The target was the transcription elongation factor GreA/GreB C-terminal domain-containing protein from Cupriavidus.

Target sequence: MRNTVFLTAAEAARLRELAVSTRTAPELRRSLHAVLDRAEIRPAQALPAAVVRLHAPFLCIEVRHREHFHWRIVYPEQADFGRGWLSVLSPAGVALLGTPVGCPVRLPVEGDGQALELLVEEVLPG

Starting minibinder sequence: MKLRGEKNGYNVYFEIEEDGYRYYPFEMPDIYDGKIYALKVPADTPDEEAERRIEEFVRERRRRR

Computed backbone of the complex, before any changes:
Amino acid sequence: MRNTVFLTAAEAARLRELAVSTRTAPELRRSLHAVLDRAEIRPAQALPAAVVRLHAPFLCIEVRHREHFHWRIVYPEQADFGRGWLSVLSPAGVALLGTPVGCPVRLPVEGDGQALELLVEEVLPG
Amino acid sequence: MKLRGEKNGYNVYFEIEEDGYRYYPFEMPDIYDGKIYALKVPADTPDEEAERRIEEFVRERRRRR
Repeated sequence: MRNTVFLTAAEAARLRELAVSTRTAPELRRSLHAVLDRAEIRPAQALPAAVVRLHAPFLCIEVRHREHFHWRIVYPEQADFGRGWLSVLSPAGVALLGTPVGCPVRLPVEGDGQALELLVEEVLPG
Repeated sequence: MKLRGEKNGYNVYFEIEEDGYRYYPFEMPDIYDGKIYALKVPADTPDEEAERRIEEFVRERRRRR
């Protein structure tokens, strides 16, 4: 189940450019198309404040293990995991984009690990 | 050396210790299959050995097409 992704026209245009680039791997291209299929275009001033969106920093907690994260979701070429900048195509980035504050998101983990349960606590002005 | 954070070919979210075992949820951005993995080791496993095991897992996944 996927939430609506709210984008400005410029953000949607940039993701479309990535999706048609011959340098974008086929798996990533498919993920970009999936994001764009969920997109609703809004002017910047009409983007919902309490929903995870591109480039807006947010705080979340992994509830079971009480691990805290300060993340933002960015274009793939900007990704920097050490800074908390998650690619929109990463597992966490794809799952969290569009998530409202207070809404838990489960991330399946392959193998013997339990699913991660993330809760968005706050979206900060970007 | 901590296993958290950006590594060579994989990103580790954090360290979990549970029931005498230690494991690290991680992703592989270069292979991108949309999944998070965890390799589980006994809690007393040295960090270097845990890192080697994750690296081998990543290498094996890279060989798949």

All structures and outcomes described here were predicted by computation, and none was measured.

The first step changed the binder's glutamate 6 to glutamine and glutamate 18 to lysine. Glu6, in a loop, lay near the like charge of the target's Asp80, while Glu18, on the first strand, grazed the target's Arg64 and His65. The pair made for an essentially unchanged binder in the prediction, and the starting sequence remained the working design. Gln6 rested on the target's Phe81 and hydrogen-bonded to the backbone of Phe81 and Gly82, and Lys18 only brushed the target's Gln114. Relieving the charge repulsion brought no evident gain in this combination.

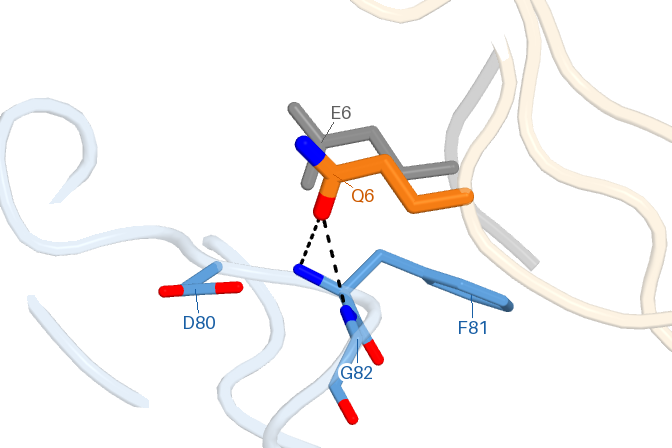
Glutamate 6 to glutamine, with the old side chain in gray, the new one in orange and the target's Asp80, Phe81 and Gly82 in blue. The close-ups each come from a single predicted structure, whose polar contacts are dashed; only those that persist from model to model count as bonds in the text.

The second step changed tyrosine 23 to tryptophan and isoleucine 36 to valine. Tyr23, on the second strand, lay against the target's Gly113. Ile36, in a loop, sat among the target's Pro91, Leu107 and Val109, with a backbone hydrogen bond to its Glu110. The variant was predicted to be a comparable hit and was not adopted. Trp23 reached the target's His65 and Gln114, and Val36 kept the isoleucine's contacts, although the binder's Ala38 lost its backbone bond to Glu110. The hydrophobic patch apparently tolerated a smaller aliphatic group.

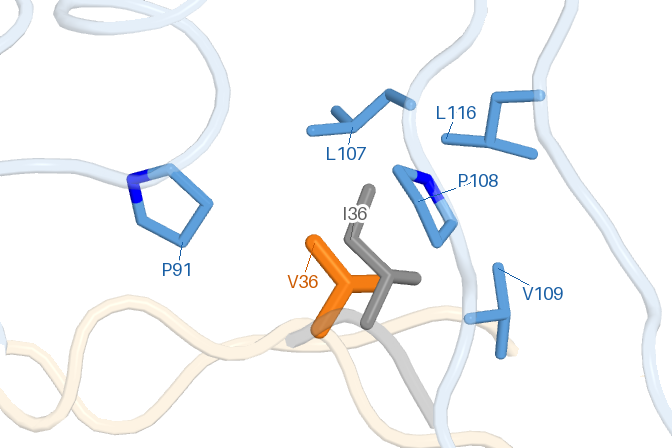
Isoleucine 36 to valine, beside the target's Pro91, Leu107, Val109 and Leu116.

The third step changed glutamate 27 to aspartate and isoleucine 36 to tyrosine. The binder's Glu27, on the second strand, leaned on the target's Pro91, which Ile36 also touched. With these mutations binding was predicted to be poorer, and both were dropped. Asp27 still met Pro91, Tyr36 added the target's Leu116, and the binder's Lys35 gained a salt bridge to the target's Glu110. These contacts did not explain the decline, though the ring may have been too bulky or the aspartate too short.

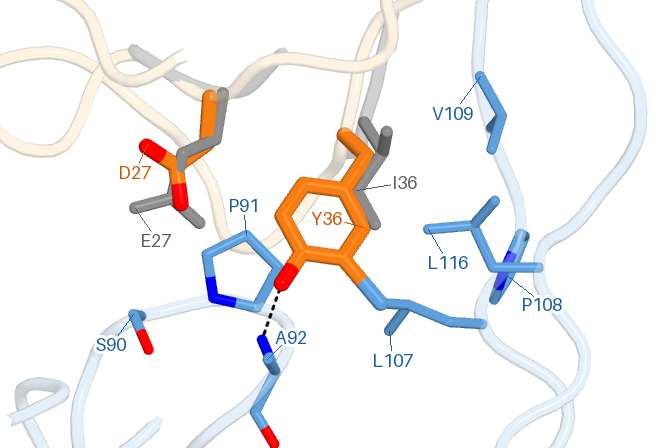
Isoleucine 36 to tyrosine and glutamate 27 to aspartate, near the target's Pro91, Leu107, Val109 and Leu116.

The fourth step changed glycine 5 to arginine and phenylalanine 14 to asparagine. Gly5, in a loop, hardly reached the target's Phe81, whereas Phe14, on the first strand, lay against the target's Glu62, His65, Glu67, Phe69 and Leu116. There was reason to expect weaker binding, and the working design stood. Arg5 formed a salt bridge with Glu67, but Asn14 retained only Glu67 of its former partners. An exposed ion pair probably could not repay the loss of a broad aromatic contact.

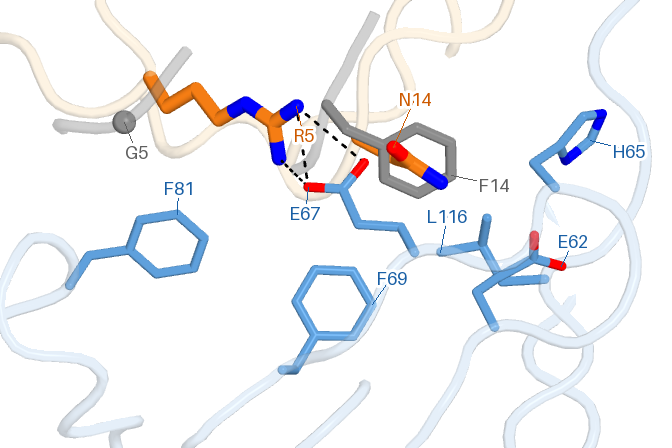
Phenylalanine 14 to asparagine and glycine 5 to arginine, with the target's Glu62, His65, Glu67, Phe69, Phe81 and Leu116.

The fifth step changed tyrosine 32 to glutamine and glycine 34 to leucine, both in the loop after the second strand. Tyr32 rested on the target's Leu28 and Leu89, and Gly34 skimmed its Pro91. The variant was predicted to bind better and became the working design. Gln32 lay against the target's Ala25 and Leu28 and hydrogen-bonded to the Ala25 backbone. Leu34 met the target's Leu28 and Val94, and the binder's Ile36 now reached the target's Leu116. The leucine plausibly covered nonpolar surface that glycine could not, while the amide anchored the loop, but their contributions were not separated.

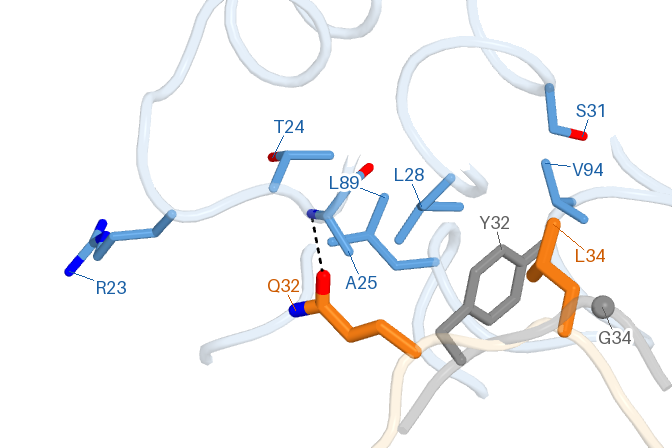
Tyrosine 32 to glutamine and glycine 34 to leucine, beside the target's Ala25, Leu28, Leu89 and Val94.

The sixth step changed phenylalanine 14 to leucine and glutamate 18 to isoleucine. Phe14 still covered the target surface around Phe69, and Glu18 lay at the fringe of the target's His65. The pair made for a far worse binder in the prediction and was discarded. The binder adopted a different pose, with Leu14 against the target's Trp71, Phe81, Leu86 and Ala92, and Ile18 on much of the phenylalanine's former site. Removing the ring while adding a hydrophobic residue farther along the strand may have favored this shifted alignment.

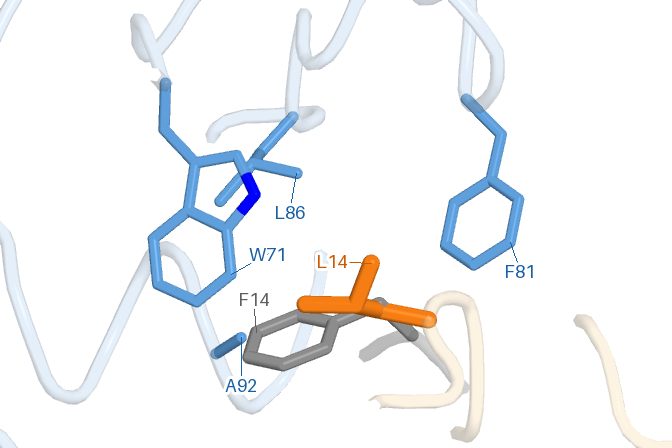
Phenylalanine 14 to leucine, with the old binder superposed on the variant's pose, near the target's Trp71, Phe81, Leu86 and Ala92.

The seventh step changed glutamate 27 to isoleucine and aspartate 33 to glycine. The binder's Glu27 lay on the target's Pro91, and its loop residue Asp33 lightly touched the target's own Glu27. The variant was predicted to be a much weaker hit and was set aside. It could not be placed reliably on the target, so its contacts offered no explanation. The branched isoleucine may have fitted poorly, or glycine may have loosened the loop.

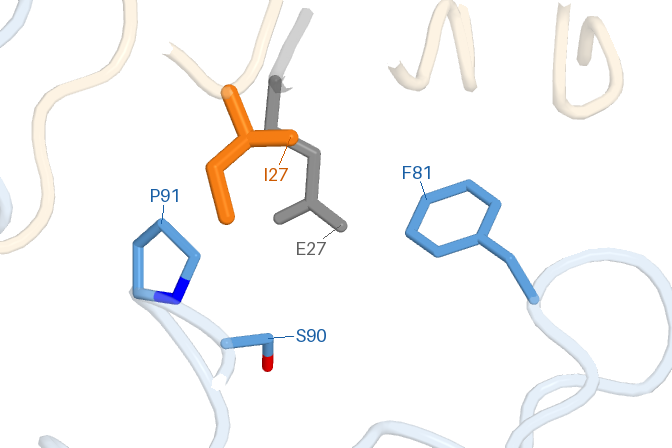
Glutamate 27 to isoleucine, with the variant superposed on the earlier design's pose, beside the target's Phe81, Ser90 and Pro91.

The eighth step changed tyrosine 13 to valine and isoleucine 36 to lysine. Tyr13, on the first strand, nestled against the target's Trp71, Phe81 and Ala92, and Ile36 occupied the aliphatic patch around the target's Leu107. Binding was predicted to be far poorer, and neither mutation was kept. No dependable model of the complex emerged. Either change could have been responsible, since one removed a ring from an aromatic cluster and the other put a charge where nonpolar surface had been buried.

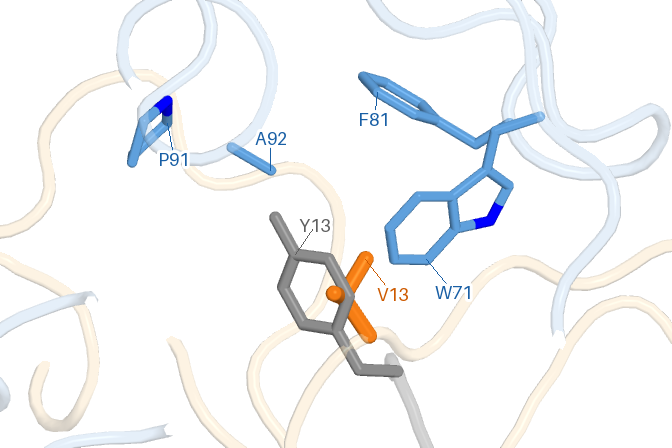
Tyrosine 13 to valine, near the target's Trp71, Phe81, Pro91 and Ala92.

The ninth step changed proline 25 to arginine and glutamate 27 to isoleucine. These second-strand residues touched the target's Leu116 and Pro91, respectively. There was reason to expect much weaker binding, and the working design was retained. The binder's position was again uncertain. Ile27 had now appeared in two such variants, which cast suspicion on it, although arginine was also an unlikely partner for the nonpolar Leu116.

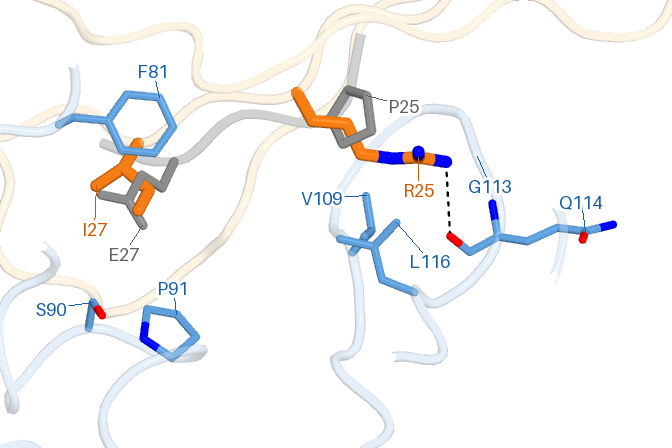
Proline 25 to arginine and glutamate 27 to isoleucine, with the target's Phe81, Pro91, Val109 and Leu116.

The tenth step changed glutamate 15 to glutamine and lysine 35 to arginine. Glu15, on the first strand, grazed the target's Glu67, and the loop residue Lys35 lay along the target's Glu110. The variant was predicted to bind about equally well and was not carried forward. Gln15 remained peripheral. Arg35 formed salt bridges with the target's Glu27 and Glu110, while the binder's Ile36 lost touch with the target's Leu116. Surface salt bridges often yield little because both partners must shed water, which may have applied here.

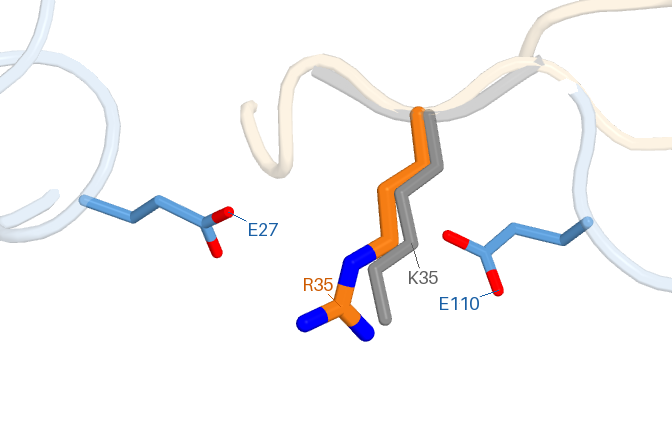
Lysine 35 to arginine, beside the target's Glu27 and Glu110.

The eleventh step changed glutamate 6 to glutamine and proline 25 to isoleucine. Glu6, still close to the target's Asp80, by now lay on its Phe81 and hydrogen-bonded to that residue's backbone. Pro25 touched the target's Leu116. The pair made for a better predicted binder, which became the working design. Gln6 only skirted the target's Asp80, Phe81 and Gly82, Ile25 stayed on Leu116, and the binder's Leu34 gained the target's Ser90. Isoleucine suits both a strand and a nonpolar neighbor, and Gln6 had brought no gain in the first step. That pointed toward Ile25 without proving it, since the background and accompanying mutation differed.

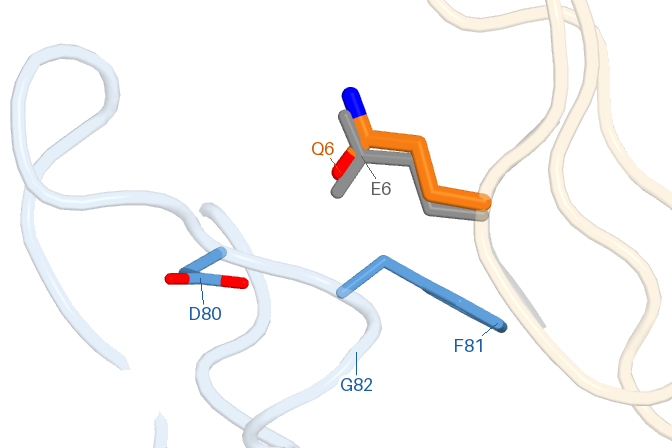
Glutamate 6 to glutamine, near the target's Asp80, Phe81 and Gly82.

The twelfth step changed asparagine 11 to tyrosine and tyrosine 37 to phenylalanine. Asn11, on the first strand, rested on the target's Phe81, and Tyr37, on the third, lay against its Glu110. The variant was predicted to be a far weaker hit and was dropped. Both new residues kept those partners, Tyr11 added a hydrogen bond to the Phe81 backbone, and the binder's Arg61 paired with Glu110. However, the binder's Glu27 and Leu34 lost the target's Pro91 and Ser90, respectively. The larger residue 11 may have unseated the binder, but the contacts did not account for so large a drop.

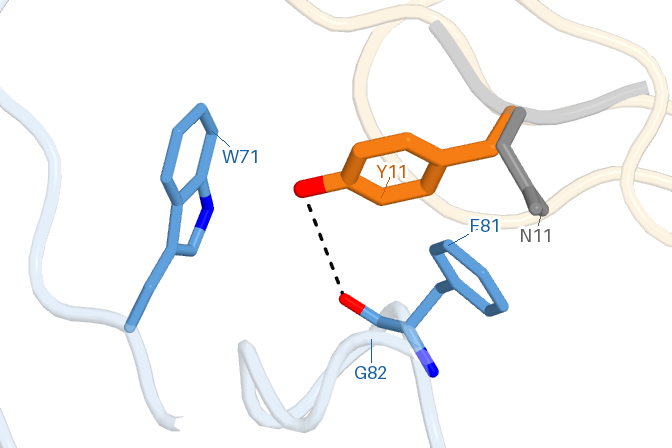
Asparagine 11 to tyrosine, beside the target's Trp71, Phe81 and Gly82.

The thirteenth step changed isoleucine 16 to tyrosine and isoleucine 31 to leucine. Ile16, on the first strand, touched the target's His65, while the loop residue Ile31 had no consistent partner on the target. With both mutations binding was predicted to be better, and they entered the working design. Tyr16 remained against His65, and Leu31 stayed clear of the target. A ring may have matched the flat imidazole better, or leucine may have eased the loop's conformation, but the unchanged partners could not decide the matter.

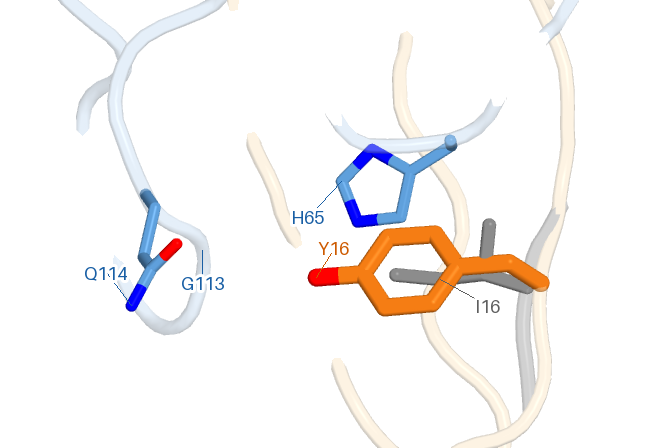
Isoleucine 16 to tyrosine, with the target's His65, Gly113 and Gln114.

The fourteenth step changed leucine 3 to isoleucine, in a loop, and arginine 61 to glutamate, in the helix. Neither original residue made lasting contact with the target. Binding was expected to be neither stronger nor weaker, and the working design stood. The replacements also stayed off the interface, which probably explained the tolerance, although the binder's Arg4 lost a hydrogen bond to the backbone of the target's His68.

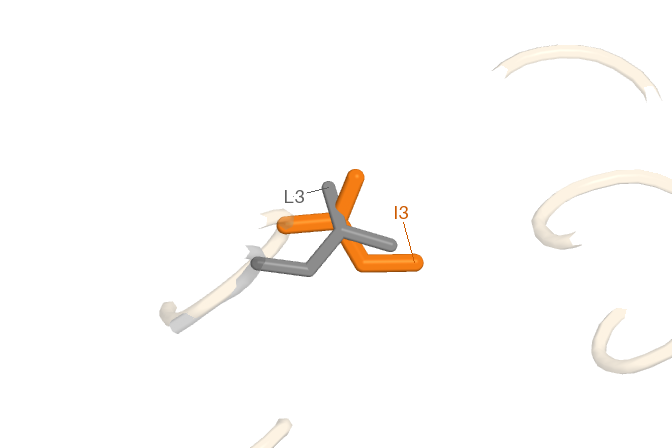
Leucine 3 to isoleucine, with no target residue close enough to be drawn.

The fifteenth step changed valine 12 to leucine and isoleucine 36 to leucine. Val12, on the first strand, brushed the target's Phe81, and Ile36 lay among its Pro91, Leu107, Val109 and Leu116. The variant was predicted to bind about equally well and was not adopted. Both leucines preserved their predecessors' contacts, including the backbone bond from position 36 to the target's Glu110. The binder's Leu34 gained the target's Leu89, while its Gln32 lost the hydrogen bond to the target's Ala25. Position 36 seemed to need aliphatic character more than an exact shape.

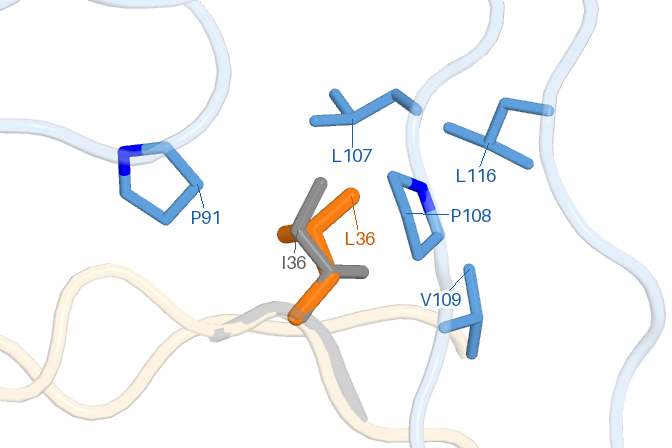
Isoleucine 36 to leucine, beside the target's Pro91, Leu107, Val109 and Leu116.

The sixteenth step changed asparagine 11 to glycine and glutamate 15 to asparagine. Asn11 lay on the target's Phe81, and Glu15 only just reached its Glu67. The pair made for a worse predicted binder and was discarded. Gly11 largely gave up Phe81, and Asn15 stayed peripheral. Contacts were gained elsewhere, including the binder's Tyr13 with the target's Phe69, but its Ala38 and Lys40 lost their backbone hydrogen bonds with the target's Asp112. Glycine and asparagine both favor strands only weakly, so the sheet may have loosened as well.

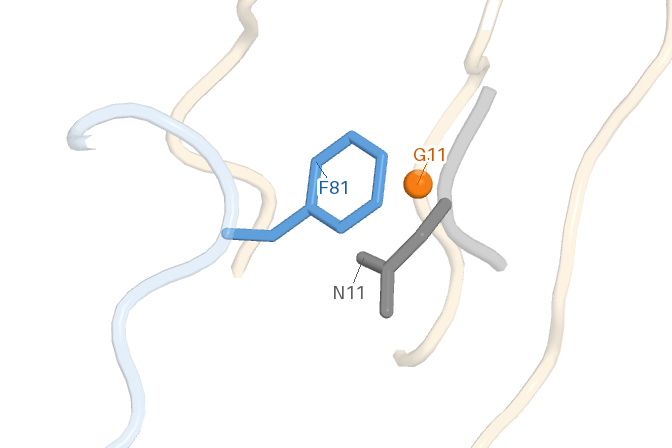
Asparagine 11 to glycine, near the target's Phe81.

The best design overall was the one reached in the thirteenth step, carrying Gln6, Tyr16, Ile25, Leu31, Gln32 and Leu34. It was predicted to bind far better than the starting design, with a confidently modelled interface.

Final sequence: MKLRGQKNGYNVYFEYEEDGYRYYIFEMPDLQDLKIYALKVPADTPDEEAERRIEEFVRERRRRR

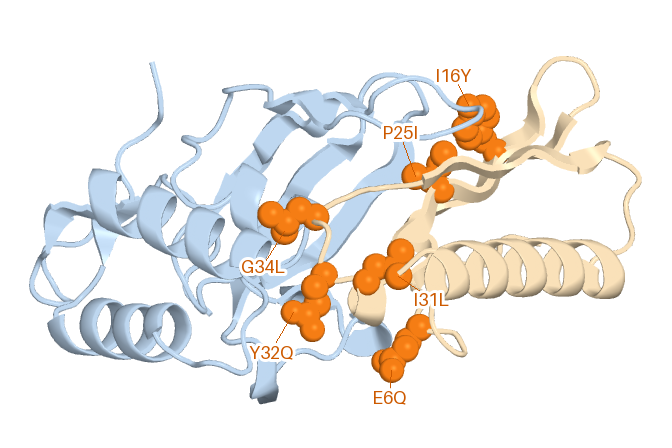
The whole final complex, with the target in pale blue, the binder in pale orange and the side chains that differ from the start as orange spheres.

Because mutations came in pairs, each preference remained an inference. The predictions favored aromatic residues on the binder's first strand: Tyr13 against the target's Trp71, Phe81 and Ala92, Phe14 over its Phe69 and Leu116, and Tyr16 beside its His65. They also favored aliphatic residues at binder position 25 against Leu116, at 34 against Leu28 and Val94, and at 36 among Pro91, Leu107 and Val109, where isoleucine, valine or leucine served. Polar anchors completed the interface, with the binder's Gln32 bonded to the target's Ala25 backbone, its Arg4 paired with the target's Glu67, and the backbone of its residues 36, 38 and 40 held along the target's Glu110 and Asp112.

The predictions favored keeping the binder's Asn11 and Glu27, since every variant that replaced either fared worse. They disfavored variants that removed the ring at position 13 or 14, placed a charge at 25 or 36, or put tyrosine at 36. No variant that added a surface salt bridge was predicted to bind better.